A nanobody against the ferric uptake regulator of Leeuwenhoekiella palythoae

The target is a Fur family transcriptional regulator, possibly a single domain of it: MNSSEHILLNSKLRPTAMRILIFSFLRKHRQALTITDIESEFQKVSRSTVLRTIKTFEKKGLIHAIIDDSKYLKYALNDPNQPEHQNHLHLNCLSCNHTYCMYNYTLPQISIPPRYHVKTTQILVKGICDICQIK

The starting nanobody is: QVQLQESGGGLVQPGGSLRLSCAASGDTFWITESGWYRQSPGKQRELVATITPGGITKHVYSVKGRFTISRENAKNAWYLQMNSLKPEDTGVYYCHAKIIWEPDSWGQGTQVTVSS

Predicted complex (target, then binder):
């Protein structure tokens, strides 16, 4: 059994060929991917199908959306051992403009006035990724 | 696919020290937790210590204050400094990594023997 197929089944998703291909593509890449990145890989698959698949993966907790400085949402894998997706640390590389999810890092404590009900915290760190430091 | 290789085991007298090393190779970006487990004769493999990429450590009570886990991100390596060793610390020590959406990775194990 394909390992992406196994993951989809354990997430209560029918592992159609399209779902396996898209999830496997997300697993191949360290950087977060836009819908356009995914569409470009699978030219026979419509944009609406990609969008619907990504929405399904997000609902099932396989991936999460990232807002960086770019115009479009990016998506990265969730860590299945950290099921609360409320706290996210991301690195945007100023050289290649890729965005990486930084798994299992502790976020700093941020004081919010008690009258506000915090739902999520996302921190975007801008710097140079390890690949670009070598260049 | 992450491969782990331990080093640093051996025979030591009670009260002595050893430092175990684990080198990780392959696609290490996806490692979310690094650690050490041990298996004493006749017992199941048990957790000894863990460290996250962010540097948060946990040690089981029986080794707290004597063992220190550390991580060197640039080398994709982590270490277990074992001080004040006792005969009950004898066993096979395995390095371990949790990997996002993959089975955990294990080293082959290195023998630690504490005896006079």

All structures and binding effects here are computed, not measured, and may be mistaken. Numbering is sequential along each chain.

The binder's CDR3 sets Trp101 among nonpolar target side chains, next to a salt bridge with target Arg27. CDR1 lies across target Arg30, Tyr100 and Tyr103, and CDR2 meets the target loop at Asn104 and Tyr105. Each trial mutates the baseline, the best binder so far.

Trial 1 is W101E. The tryptophan packs against target Ile7, Phe23, Leu62, Leu77 and Pro80 and hydrogen-bonds with Arg27 and Asn78. The variant scores far below the baseline and has no reliable pose. A small, charged glutamate probably cannot replace an indole in such oily surroundings.

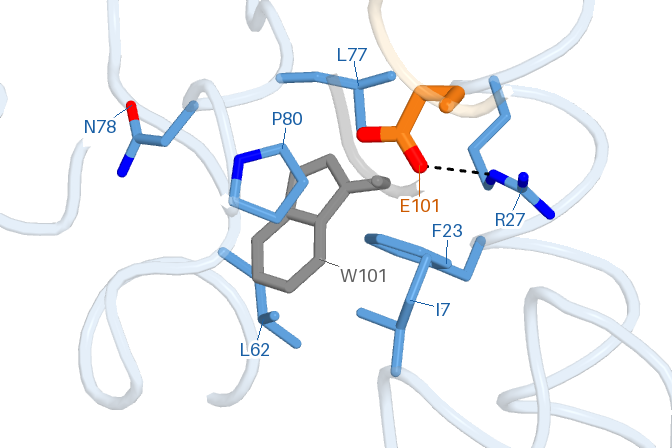
W101E among target Ile7, Phe23, Leu62, Leu77 and Pro80, with the old side chain gray, the new one orange and target residues blue. The close-ups each come from a single predicted structure, whose polar contacts are dashed; the text follows the consensus of the predictions, so the two can differ.

Trial 2 is F29M+P53R. Binder Phe29 rests on target Arg30, Tyr100 and Tyr103, and Pro53 on Tyr105. The pair scores far below the baseline. No dependable pose emerges, so the cause could be the lost aromatic ring, the added arginine or both.

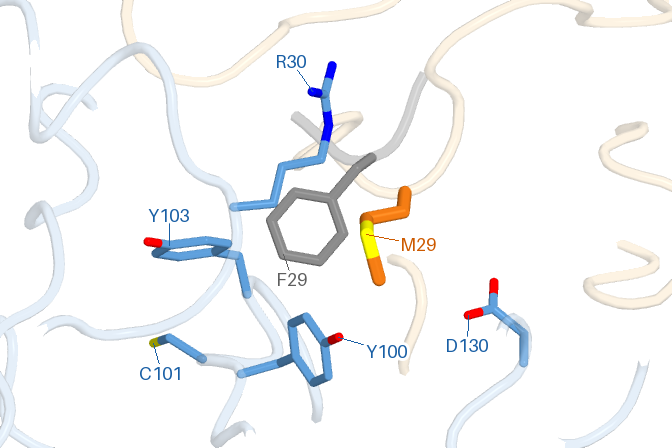
F29M beside target Arg30, Tyr100 and Tyr103.

Trial 3 is K98R+E102D. The lysine grazes target Asn81, and the glutamate pairs with Arg27. This scores above the baseline, and both mutations are kept. Asp102 retains the salt bridge and adds contacts with target Met1 and the Asn2 backbone, while binder Trp101 and Pro103 also reach this end of the target. The shorter acid may draw CDR3 closer, though Arg98, still only grazing Asn81, could contribute.

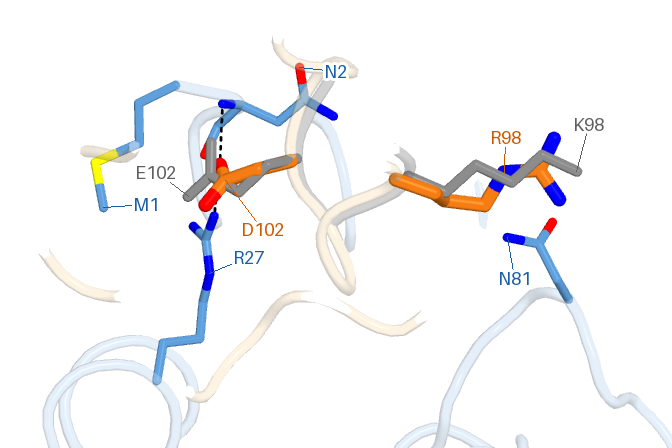
E102D and K98R with target Met1, Asn2, Arg27 and Asn81.

Trial 4 is F29Y+I100L. The phenylalanine lies on target Arg30, Tyr100 and Tyr103, and the isoleucine on Asp79 and Tyr103. The result scores above the baseline and replaces it. Tyr29 keeps the ring's packing and adds hydrogen bonds to the backbone of target Arg30 and Cys101, while Leu100 also reaches Leu77. Either the new hydroxyl or the reshaped aliphatic side chain could explain the gain.

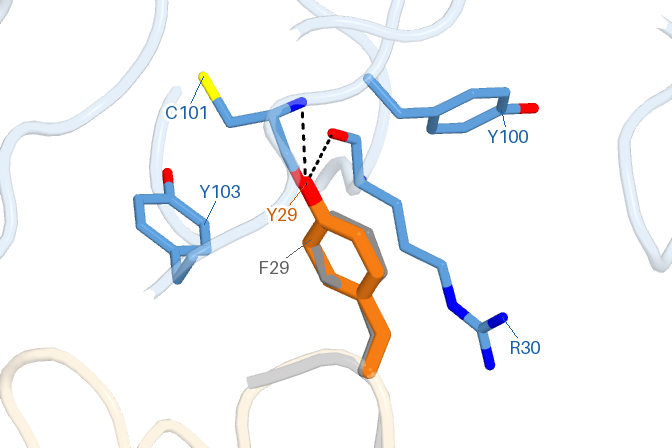
F29Y with target Arg30, Tyr100, Cys101 and Tyr103.

Trial 5 is Y29F+D102E, two reversions. The tyrosine has its packing and backbone hydrogen bonds, and the aspartate pairs with target Arg27. Together they score below the baseline. Glu102 keeps the salt bridge, but Phe29 loses both hydrogen bonds and its contact with target Tyr103. This suggests that the hydroxyl matters, without isolating it.

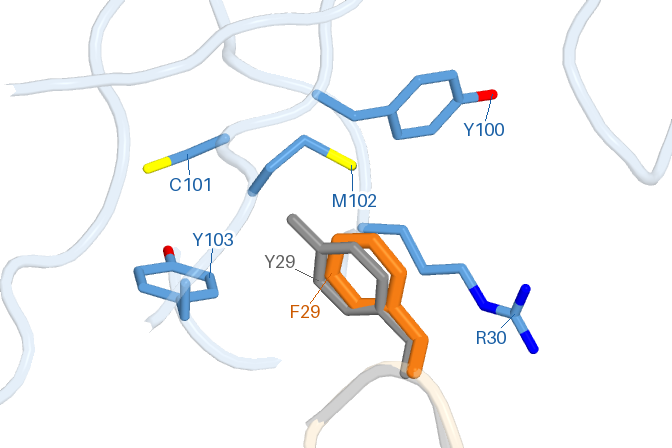
Y29F near target Arg30, Tyr100, Cys101 and Tyr103.

Trial 6 is S34T+P53G+I56T. The serine has no stable target contact, the proline packs on target Asn104 and Tyr105, and the isoleucine brushes Thr106. The variant scores above the baseline, and all three carry forward. Gly53 makes a backbone-to-backbone hydrogen bond with target Asn104, whose bonds to binder Thr32 and Gly54 disappear. Both new threonines touch only lightly. Removing proline frees a backbone NH and may let CDR2 settle better, but the credit cannot be divided.

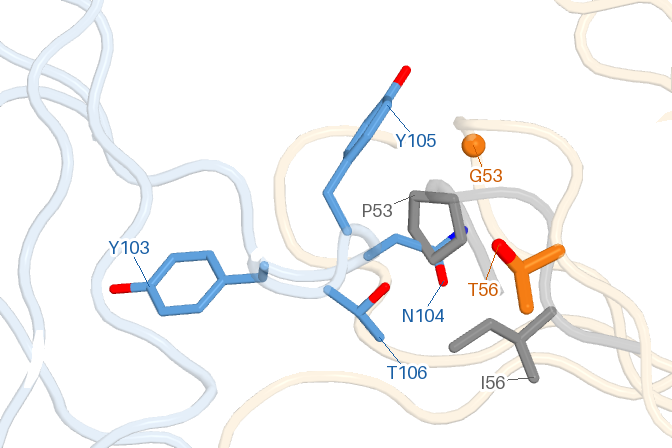
P53G and I56T along target Tyr103, Asn104, Tyr105 and Thr106.

Trial 7 is T52S, at a threonine that skims target Asn104 and Thr106. It scores level with the baseline and is not kept. Serine makes the same faint contacts, so the methyl group seems to add little.

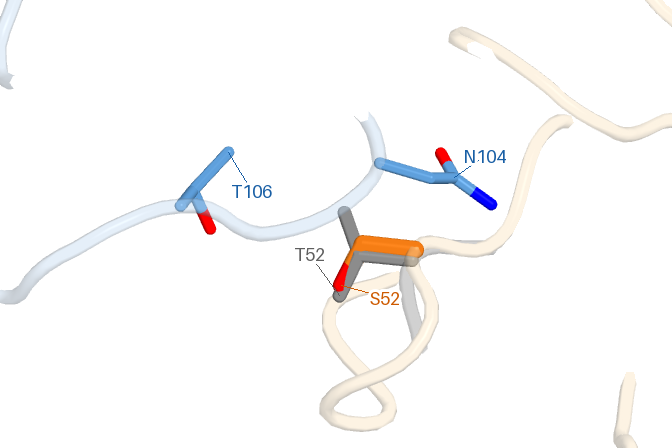
T52S near target Asn104 and Thr106.

Trial 8 is E33S, where the glutamate only brushes target Asn104. It scores above the baseline and is adopted. Serine's contact is just as faint, so the contacts do not explain the gain. Shedding a charge near the interface is one possible reason.

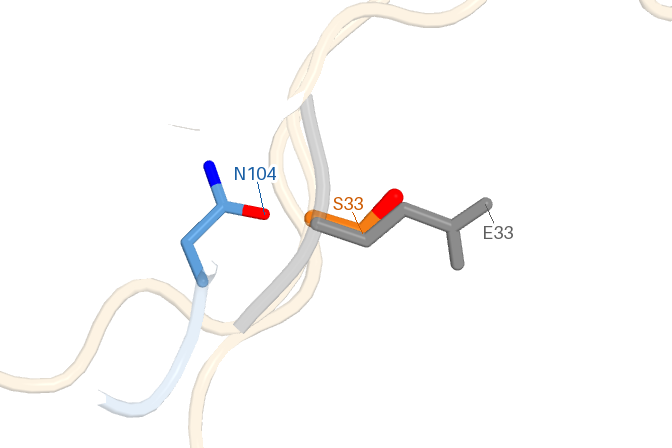
E33S beside target Asn104.

Trial 9 is D27Y+I31W. The aspartate forms a salt bridge with target Arg30, and the isoleucine lightly touches Tyr103 and Asn104. The variant scores far below the baseline, with no trustworthy pose. Tyrosine cannot supply the charge pair, and tryptophan may crowd CDR1, but neither is tested alone.

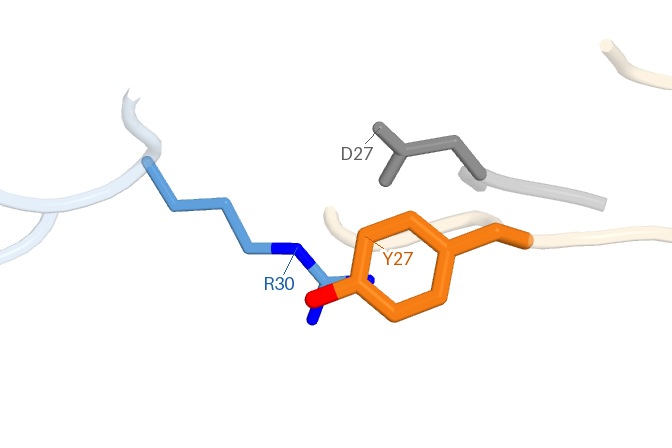
D27Y by target Arg30, with the variant overlaid on the baseline's pose.

Trial 10 is T52I, again at the threonine skimming target Asn104. It scores below the baseline. Ile52 packs on target Gln82, CDR2 forms backbone bonds with Tyr105 and Leu107, and binder Thr34 and Gly53 lose their hydrogen bonds to Asn104. Since serine is tolerated, the larger, nonpolar side chain seems to shift the loop into a poorer alignment.

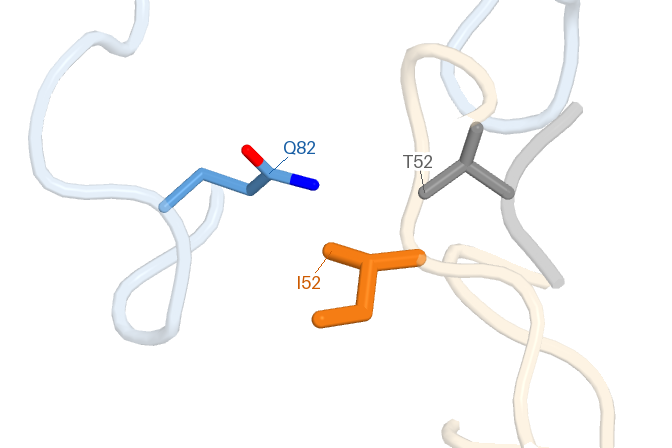
T52I and target Gln82, with the baseline binder overlaid on the variant's pose.

Trial 11 is R98V. In the current baseline, the arginine packs against target Asn81. The mutation scores below the baseline. Valine hardly reaches Asn81, suggesting that a long side chain suits this polar edge.

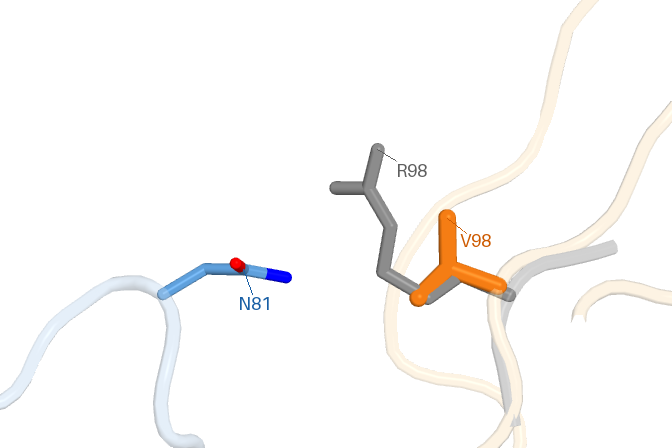
R98V next to target Asn81.

Trial 12 is Y29F+W30G+T52I. The tyrosine bonds to the target backbone, the tryptophan packs on target Arg27, His29, Arg30, Leu77 and Tyr103, and the threonine grazes Asn104. This combination scores far below the baseline. Gly30 retains only a faint touch on Arg30, Phe29 moves onto target Tyr100 and Met102, and binder Gly53 loses its bond to Asn104. The missing indole is a likely cause, although T52I is already unfavorable alone.

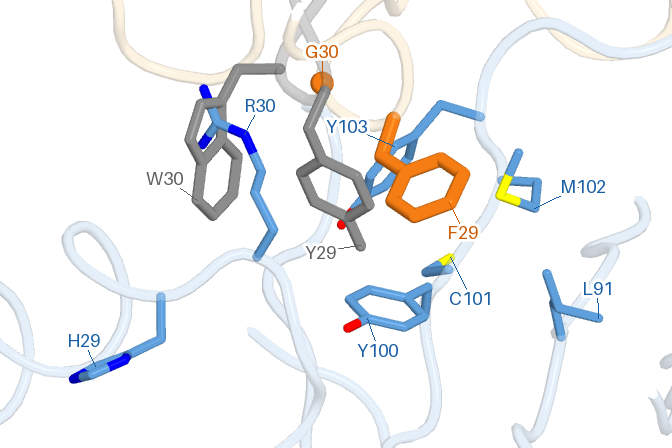
Y29F and W30G with target His29, Arg30, Tyr100, Met102 and Tyr103.

Trial 13 is Y29G+T32V+G53D. Besides the tyrosine's contacts, this involves the threonine's packing on target Asp79 and Tyr103 and the glycine's backbone bonds to Asn104 and Tyr105. The variant scores far below the baseline. Gly29 has only a backbone bond to target Arg30, Val32 loses Asp79, and binder Asp27 loses its salt bridge. Asp53 keeps the Asn104 backbone bond and adds contacts, so the damage more plausibly lies in CDR1.

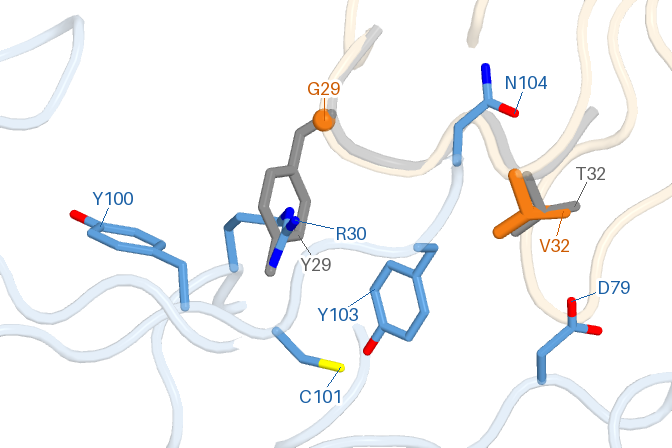
Y29G and T32V with target Arg30, Asp79, Tyr100 and Tyr103.

Trial 14 is W30Q, changing only the tryptophan that spans target Arg27, His29, Arg30, Leu77 and Tyr103. It scores far below the baseline. Glutamine just grazes Arg27, binder Asp27 loses its salt bridge, and Tyr29 loses its Arg30 hydrogen bond and its packing on target Tyr100. The broad ring apparently both covers this patch and holds its CDR1 neighbors in place.

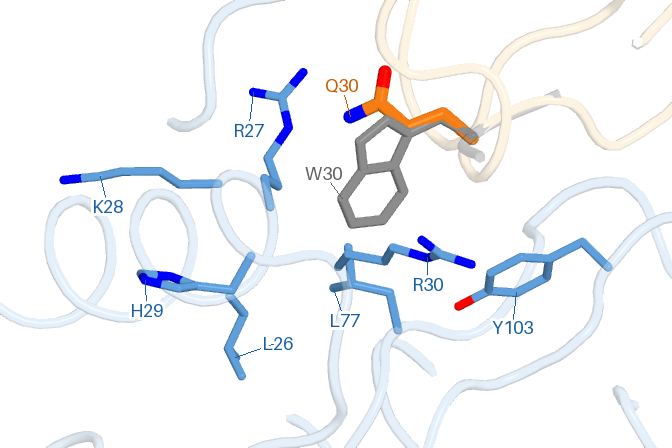
W30Q among target Arg27, His29, Arg30, Leu77 and Tyr103.

Trial 15 is I31Y+R98K+D102S. The isoleucine brushes target Tyr103 and Asn104, the arginine packs on Asn81, and the aspartate engages Met1, Asn2 and Arg27. The three score far below the baseline. Tyr31 and Lys98 make no lasting contact, Ser102 touches its partners only faintly, and binder Trp101 loses its bond to Asn2. The missing salt bridge is a plausible cause, though all three may contribute.

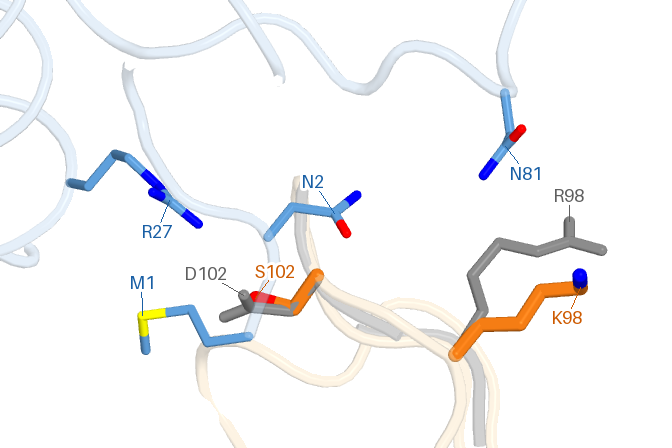
D102S and R98K with target Met1, Asn2, Arg27 and Asn81.

Trial 16 is G53W+G54N. The first glycine bonds through its backbone to target Asn104 and Tyr105, and the second barely meets them. The pair scores about even with the baseline and is not kept. Trp53 preserves the Asn104 backbone bond and packs on both residues, while Asn54 packs on Tyr105 and Thr106 and bonds to the Thr106 backbone. There seems to be room here, but the extra contacts bring no predicted benefit.

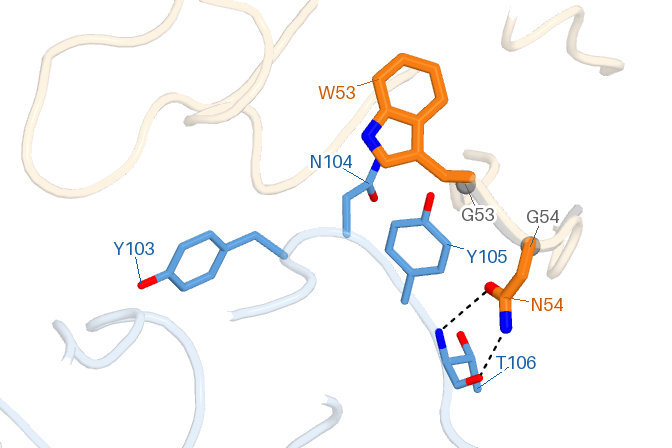
G53W and G54N along target Asn104, Tyr105 and Thr106.

The best design is the baseline set in trial 8, carrying F29Y+E33S+S34T+P53G+I56T+K98R+I100L+E102D. It scores far above the start and has a confidently predicted interface: QVQLQESGGGLVQPGGSLRLSCAASGDTYWITSTGWYRQSPGKQRELVATITGGGTTKHVYSVKGRFTISRENAKNAWYLQMNSLKPEDTGVYYCHARILWDPDSWGQGTQVTVSS

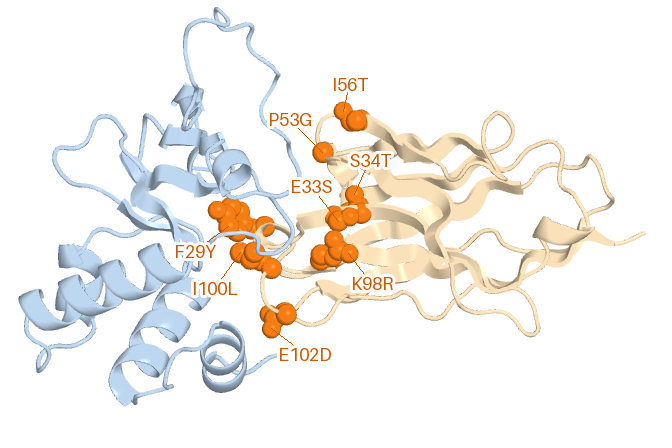
The final complex, with the target pale blue, the binder pale orange and side chains that differ from the start as orange spheres.

The predictions favor a binder anchored by two tryptophans: Trp101 in the nonpolar patch around target Phe23 and Leu77, and Trp30 across Arg27, His29, Arg30 and Tyr103. Replacing either with a smaller polar residue is very costly. Beside them, the preferred design has tyrosine at 29 to pack and reach the target backbone, aspartates at 27 and 102 facing target Arg30 and Arg27, and leucine at 100 against target Leu77 and Tyr103. Support for these comes only from combined mutations.

At the edges, the predictions favor a long arginine at binder position 98, serine over glutamate at 33, and a small hydroxyl-bearing residue at 52. Position 53 pairs its backbone with target Asn104 and need not be glycine. They argue against valine at 98, isoleucine at 52 and, less certainly, large aromatics at 31 or removal of either salt bridge.